The target is a nucleotidyltransferase family protein from Verrucomicrobiota. The site is an exposed β-strand edge with its neighboring helices and loops, and the binder is a 65-residue minibinder.

Target sequence: MGLSKDWREFLELLNSRGVDYVIVGAHSLALHGRPRYTGDLDILVRSTPENARMLVDILNEFGFAASGFKESDFLKAEQLIQLGRAPTRIDLLTSISGVSSEEAFATKVSAELDGISVFVLAKDALIRNKRAVGRPQDLADLDVLDS

Starting binder: RFNPDLVIKEHREKVGDYLIVRVHILEFDPDDPDIIISARYFVFTFRRRSPDDPNDYELISVVEQ

Predicted starting complex, target first:
Amino acid sequence: MGLSKDWREFLELLNSRGVDYVIVGAHSLALHGRPRYTGDLDILVRSTPENARMLVDILNEFGFAASGFKESDFLKAEQLIQLGRAPTRIDLLTSISGVSSEEAFATKVSAELDGISVFVLAKDALIRNKRAVGRPQDLADLDVLDS
Amino acid sequence: RFNPDLVIKEHREKVGDYLIVRVHILEFDPDDPDIIISARYFVFTFRRRSPDDPNDYELISVVEQ
């Protein structure tokens, strides 16, 4: 199953501008060999002033100029920004449970998603993230990752 | 050009035993993403039930600002 046009275009913008990001959530699970397709793309972004500026510029160019995004939307931990609805929903996060941003970015791995080079949460970090979230589906995902 | 019809901004903050979740919801005209048709702001307050379980919170209020 290929990426939606919107997801592809957004990832290409992130790459072309040099945004520091890591794919997390269900698509990171898929990239580690157990695809489970959902209606959202989850992206952890690094909270630096340079990243925040690039993200605001990208969001304005991508179609969100009326939304009034500011750099401060990306500079604090514990932010979640949802863009749109399934099946083309994109989530931007500044932190995840169980894994520090420092570790997530220091250990991120390269992968290819539908022909696009991307960065994804390392498998060990994904396991810790799922364990920390601890919902029944997350615990089920852990069993699949260990197989 | 992405046309999502919805943007949600959520910020979580822990204050003592409380978790405060602030949620801005922006809805756009499905025919024109430059037109906001609704802007709502909610504050959810949760309280930790147990110091031993970092995920054990109960919802105690929801306030629209």

All structures here are modelled, and each effect on binding is a computed judgment of the interface, not a measurement.

The binder's first strand pairs with the target's edge, through backbone hydrogen bonds from Leu6, Ile8, Glu10 and Arg12 to target Gly84, Gln82, Leu80 and Glu78 respectively. Binder Phe2 and Val7 cover a hydrophobic patch around target Phe62, Phe64 and Phe69. Each mutant is compared with the parent sequence, meaning the best design so far.

Bearing R1K/F28Y, the binder is predicted to bind more strongly. Phe28 simply rested against target Ala66 and Ser67, whereas Tyr28 hydrogen-bonds to Ser67 and the Phe64 backbone, a plausible benefit of its hydroxyl. Lys1 also adds contacts with target Glu9 and Phe62, so the credit cannot be divided. This mutant becomes the parent sequence.

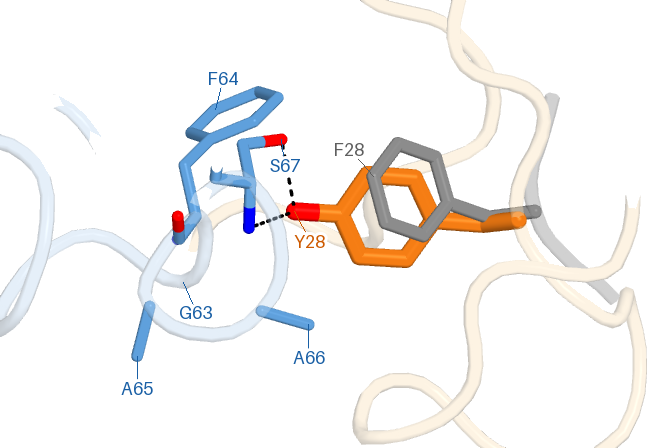
F28Y beside target Phe64, Ala66 and Ser67, with the old side chain gray, the new one orange and target residues blue. Each close-up shows one of several predicted models, with close polar atoms joined by dashes; the text goes by what most predictions agree on, which may be fewer bonds.

The predicted affinity conferred by K9A/P33D falls far below the parent's, and the model cannot place the binder reliably. Lys9 lay against target Phe69 and formed a salt bridge with Asp73, and alanine is too short for either. Pro33 only grazed the target, though replacing it could alter the binder's loop.

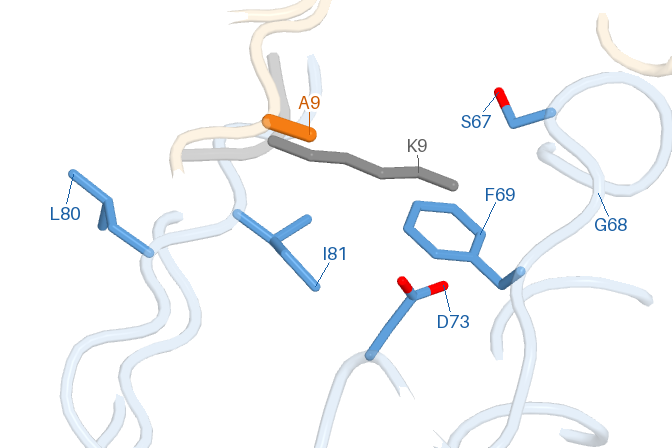
K9A, overlaid on the parent's pose, near target Phe69 and Asp73.

After D5Q/P33F/D34R, the binder is expected to lose affinity. Neutral Gln5 still touches target Arg85 but gives up the salt bridge Asp5 made. Phe33 and Arg34 hardly reach the target, so their bulk seems to buy nothing.

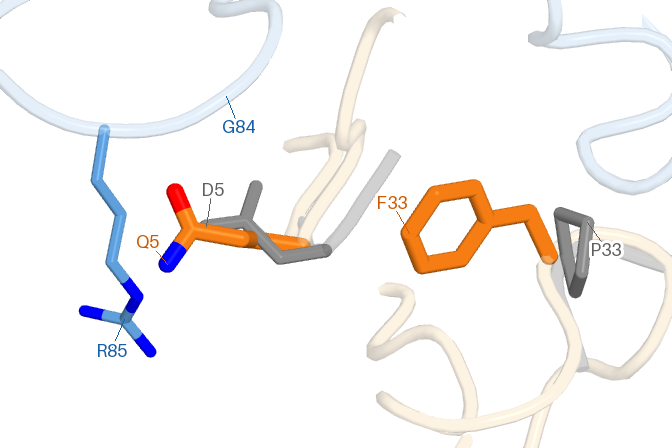
D5Q/P33F, with target Gly84 and Arg85.

With N3M/L6Y, the binder is predicted to bind less strongly. Met3, like Asn3, finds no lasting contact, and Tyr6 repeats leucine's contacts with target Gly84 and Arg85. Neither position explains the drop, although a few contacts fade elsewhere.

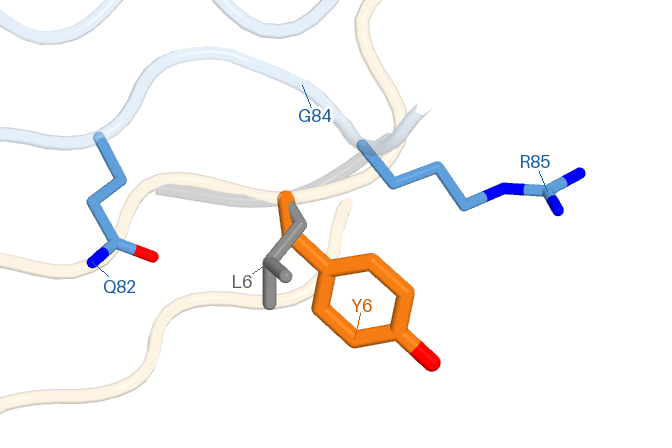
L6Y next to target Gln82, Gly84 and Arg85.

The computed affinity of V7L/K9Y/E10K trails the parent's. Leu7 and Lys10 keep their predecessors' contacts. Tyr9 lies against target Phe69 and Ile81 but leaves Asp73, which may be part of the cost.

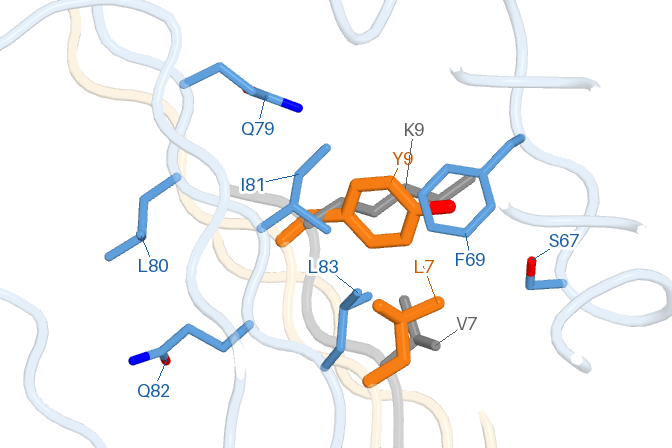
K9Y and V7L near target Phe69, Ile81 and Leu83.

After K1R/H11N/Y28F, the model predicts a loss in affinity. Asn11 makes new hydrogen bonds to target Gln79 and the backbone of Ala77 and Glu78. These apparently cannot offset undoing both earlier mutations, which removes Tyr28's hydrogen bonds and Lys1's added contacts.

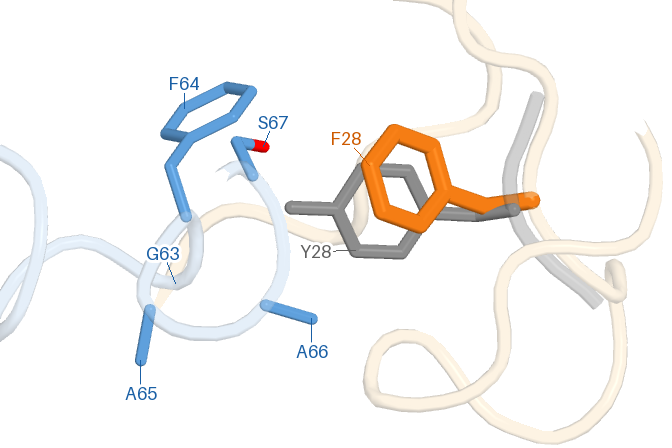
Y28F beside target Phe64, Ala66 and Ser67.

Carrying D5G/K9M, the binder is predicted to bind about as strongly as the parent, which stays in place. The salt bridges to target Arg85 and Asp73 both disappear, but Met9 lies along Phe69, Asp73 and Ile81. Its long, flexible chain may compensate, and neither charge pair looks indispensable.

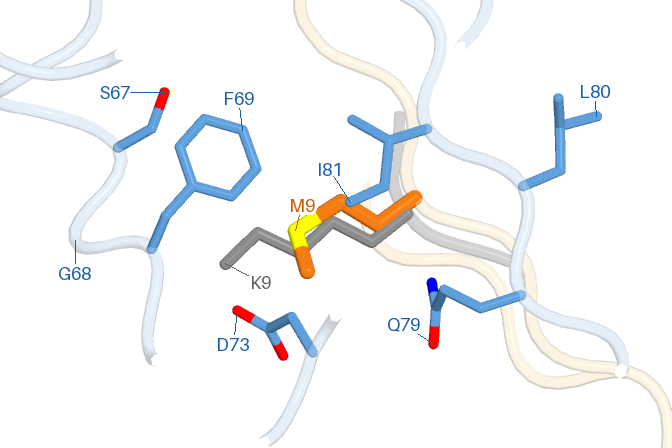
K9M among target Phe69, Asp73 and Ile81.

The expected affinity of F2Y/L6A/D34N is far below the parent's, with no dependable bound structure. Phe2 sat against target Phe62 and Phe64, where an added hydroxyl might be hard to accommodate. Ala6 also removes most of a side chain that touched target Arg85, while Asp34 was peripheral. Without a pose, these remain guesses.

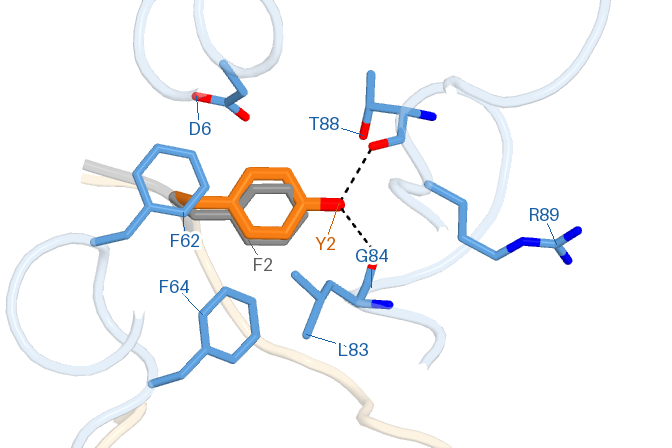
F2Y near target Asp6, Phe62 and Phe64.

After K9M/E10I/Y28F, the binder should lose affinity, by the model's estimate. Met9 again trades the salt bridge for contact with target Ile81, and Ile10 adds a backbone hydrogen bond to target Gln79. Phe28 forfeits tyrosine's hydrogen bonds, a likely contributor since both mutants with this reversion fall behind.

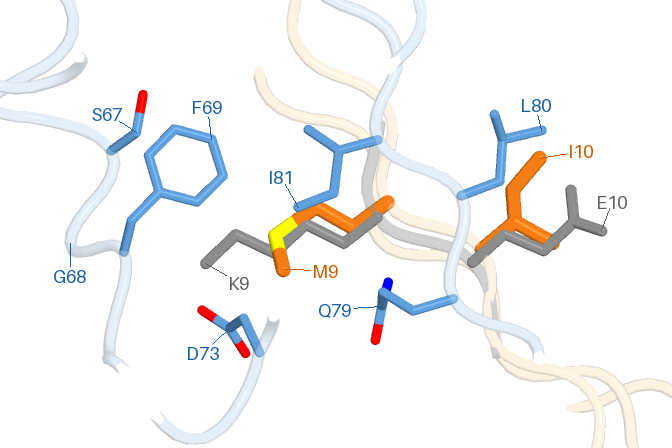
K9M/E10I beside target Phe69, Gln79 and Leu80.

Bearing F2E/N3M/E10I, the binder is predicted to bind more strongly. Glu2 withdraws from the hydrophobic patch and Met3 takes over, contacting target Phe62, Phe64, Leu83 and Ile90 and hydrogen-bonding through its backbone to Asp6. Met3 was idle while Phe2 was present, so the two probably compete for one pocket. Ile10, a good strand former, stays against target Leu80 and adds the Gln79 bond. All three mutations carry forward.

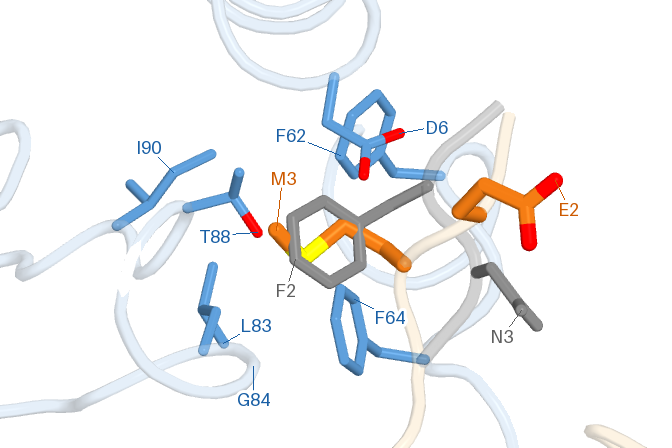
F2E/N3M, with the old binder overlaid on the new pose, near target Phe62, Phe64 and Ile90.

The predicted affinity conferred by K1R/D5E/H11F trails that of the new parent. Arg1 gains a salt bridge to target Glu9, and Glu5 keeps the one to Arg85. However, His11 touched target Lys76, Glu78 and Gln79 and hydrogen-bonded to the Ala77 backbone, while Phe11 retains only Gln79. A nonpolar ring seems ill suited to this polar loop.

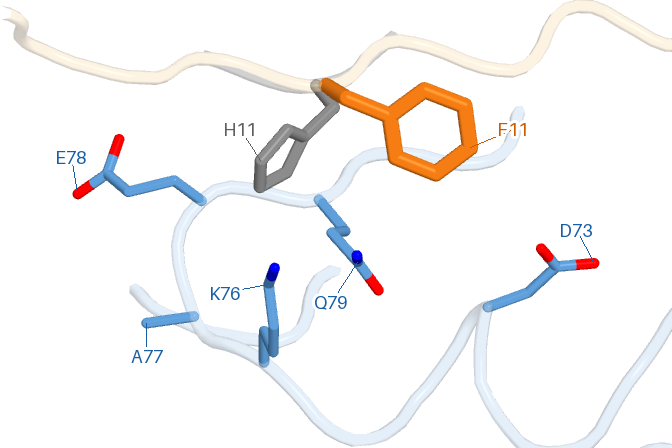
H11F beside target Lys76, Ala77, Glu78 and Gln79.

After P4K/H11F/R12L, a loss in affinity is expected. Lys4 adds a hydrogen bond to the backbone of target Gly63, but Phe11 again misses Ala77. Leu12 preserves the strand pairing while dropping arginine's salt bridge to target Glu78. Either polar loss could matter.

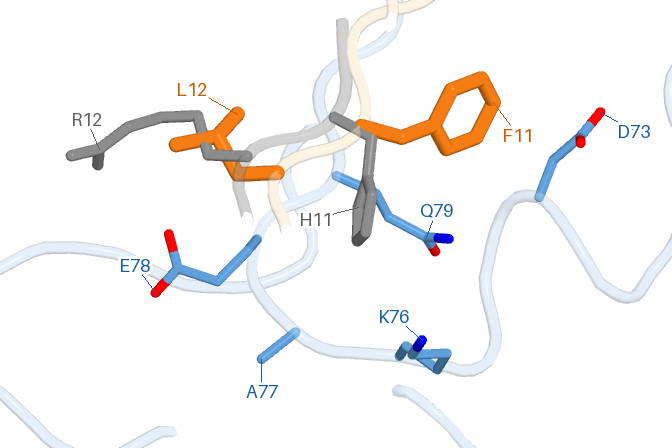
H11F/R12L near target Ala77, Glu78 and Gln79.

With I10A/Y28H, the binder is predicted to bind far less strongly. Ala10 loses the side-chain contact with target Leu80 and the bond to Gln79. His28 still hydrogen-bonds to target Ser67 but misses the backbone bonds of the longer tyrosine. Binder Met3 also loses contacts, suggesting that the disturbance spreads.

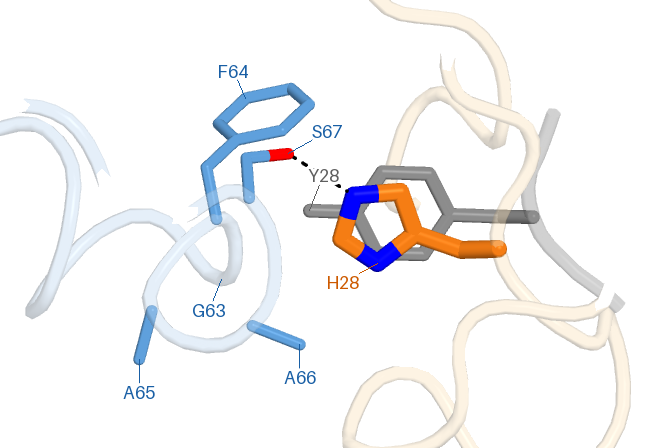
Y28H beside target Phe64, Ala66 and Ser67.

The computed affinity of D5G/L6Y/D34N exceeds the parent's, and this mutant becomes the parent sequence. The contacts do not explain why: Gly5 gives up the salt bridge to target Arg85, Tyr6 makes the same contacts as leucine, and Asn34 stays peripheral. Glycine might ease the turn into the strand, but each mutation has appeared earlier in a combination that brought no gain.

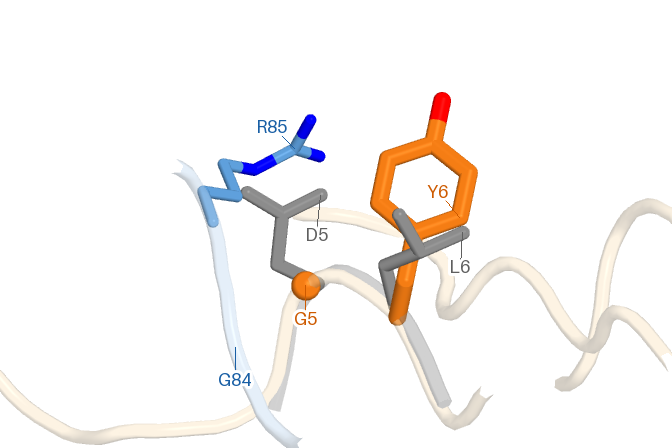
L6Y/D5G next to target Gly84 and Arg85.

After K9F/I36L, the model predicts a large loss in affinity. Phe9 touches target Phe69, Asp73 and Ile81 without lysine's salt bridge. Because methionine was tolerated here, ring shape may matter more than the missing charge. Leu36 also leaves target Ala66, and binder Tyr28 loses its hold on Phe64.

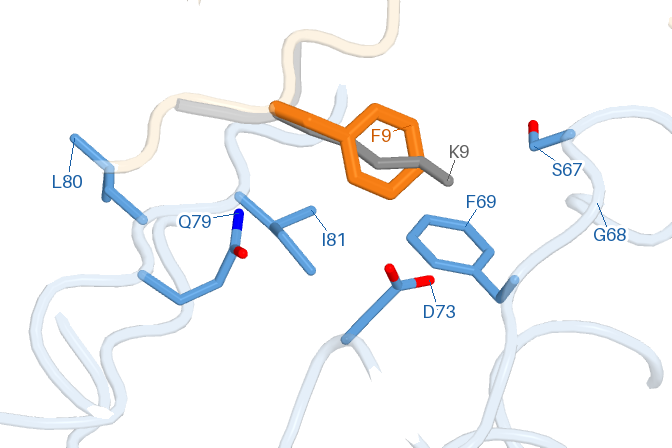
K9F among target Phe69, Asp73 and Ile81.

Bearing E2R/R12Q/I36M, the binder is expected to bind far less strongly. Arg2 removes a like-charge pairing with target Asp6 but scarcely touches it, and Gln12 reduces the Glu78 salt bridge to a hydrogen bond. Met36 loses target Ala66 and Tyr28 again loses its bond to Phe64, hinting that Ile36 helps seat the tyrosine.

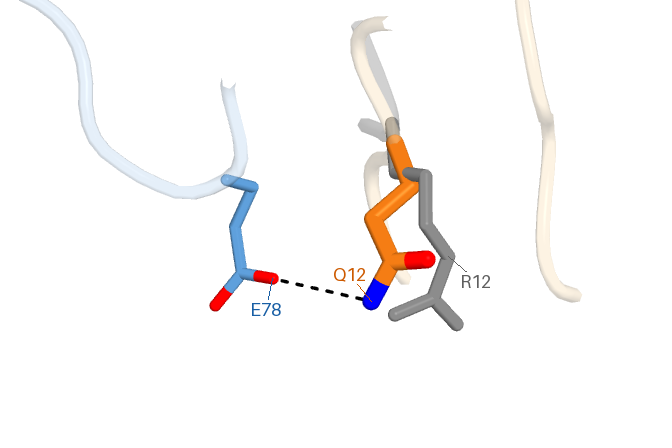
R12Q opposite target Glu78.

The predicted affinity conferred by G5H/I8S/I10V lies far below the parent's. His5 only brushes the target, Ser8 gains a hydrogen bond to target Gln82, and Val10 keeps Leu80 but loses the Gln79 bond. Binder Tyr28 and Ile36 lose contacts too. Serine's weaker strand preference or the loss of glycine's flexibility could be responsible.

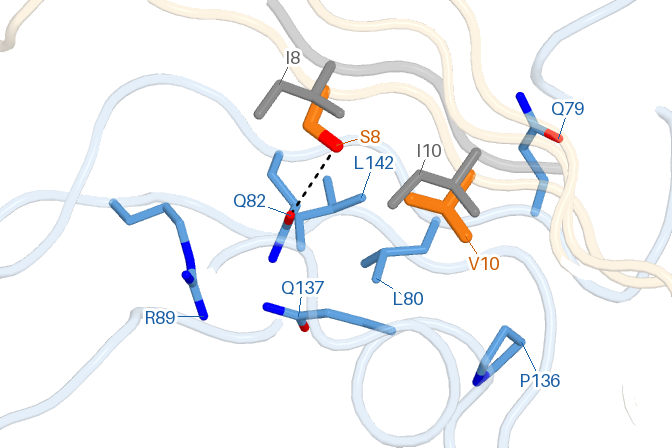
I10V/I8S near target Gln79, Leu80 and Gln82.

After M3E/V7M/Y28E, a large loss in affinity is predicted, and no trustworthy complex emerges. Met3, Val7 and Tyr28 all touched target Phe64. Placing glutamates against that hydrophobic surface is probably costly, and methionine may not fit where the compact valine did.

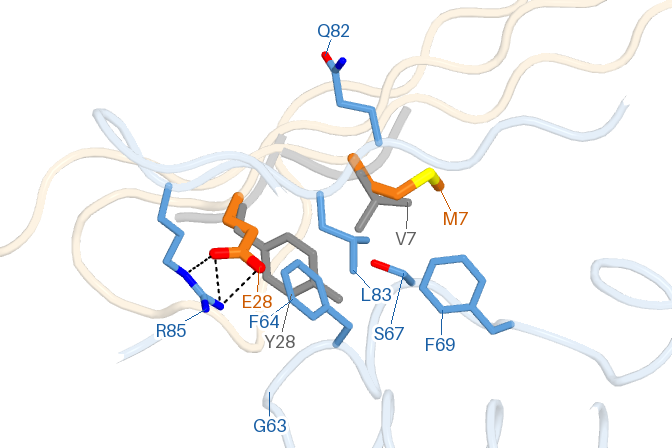
V7M/Y28E near target Phe64, Ser67 and Phe69.

The best design overall is the parent reached with D5G/L6Y/D34N, which differs from the start by R1K/F2E/N3M/D5G/L6Y/E10I/F28Y/D34N. Its interface is confidently modelled, and its predicted binding is far better than that of the starting binder.

Final binder: KEMPGYVIKIHREKVGDYLIVRVHILEYDPDDPNIIISARYFVFTFRRRSPDDPNDYELISVVEQ

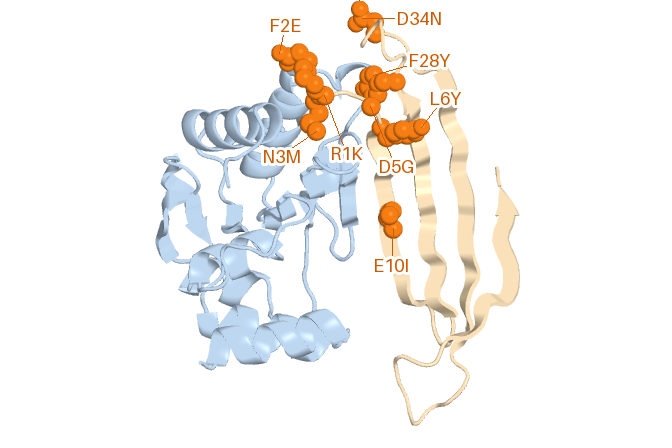
The final complex, with the target pale blue, the binder pale orange and side chains that differ from the start as orange spheres.

The predictions favor a binder that pairs its backbone with the target's edge from Glu78 to Gly84 and covers the adjacent hydrophobic patch. On the binder, that means Met3 reaching target Phe62, Phe64 and Ile90, Val7 against Phe69, and isoleucine at strand positions 8 and 10. Tyr28 supplies hydrogen bonds around target Phe64 and Ser67, with Ile36 beside it on Ala66. Position 9 appears to suit a long, flexible chain such as lysine or methionine, while His11 and Arg12 match the polar loop around target Ala77 and Glu78. The salt bridge to target Arg85 looks optional.

The predictions disfavor acidic side chains on the hydrophobic patch, alanine or aromatic rings at binder position 9, phenylalanine at 11, smaller residues at 8 and 10, and replacing Arg12, Tyr28 or Ile36. Every mutant combines several mutations, so these single-position preferences remain inferences.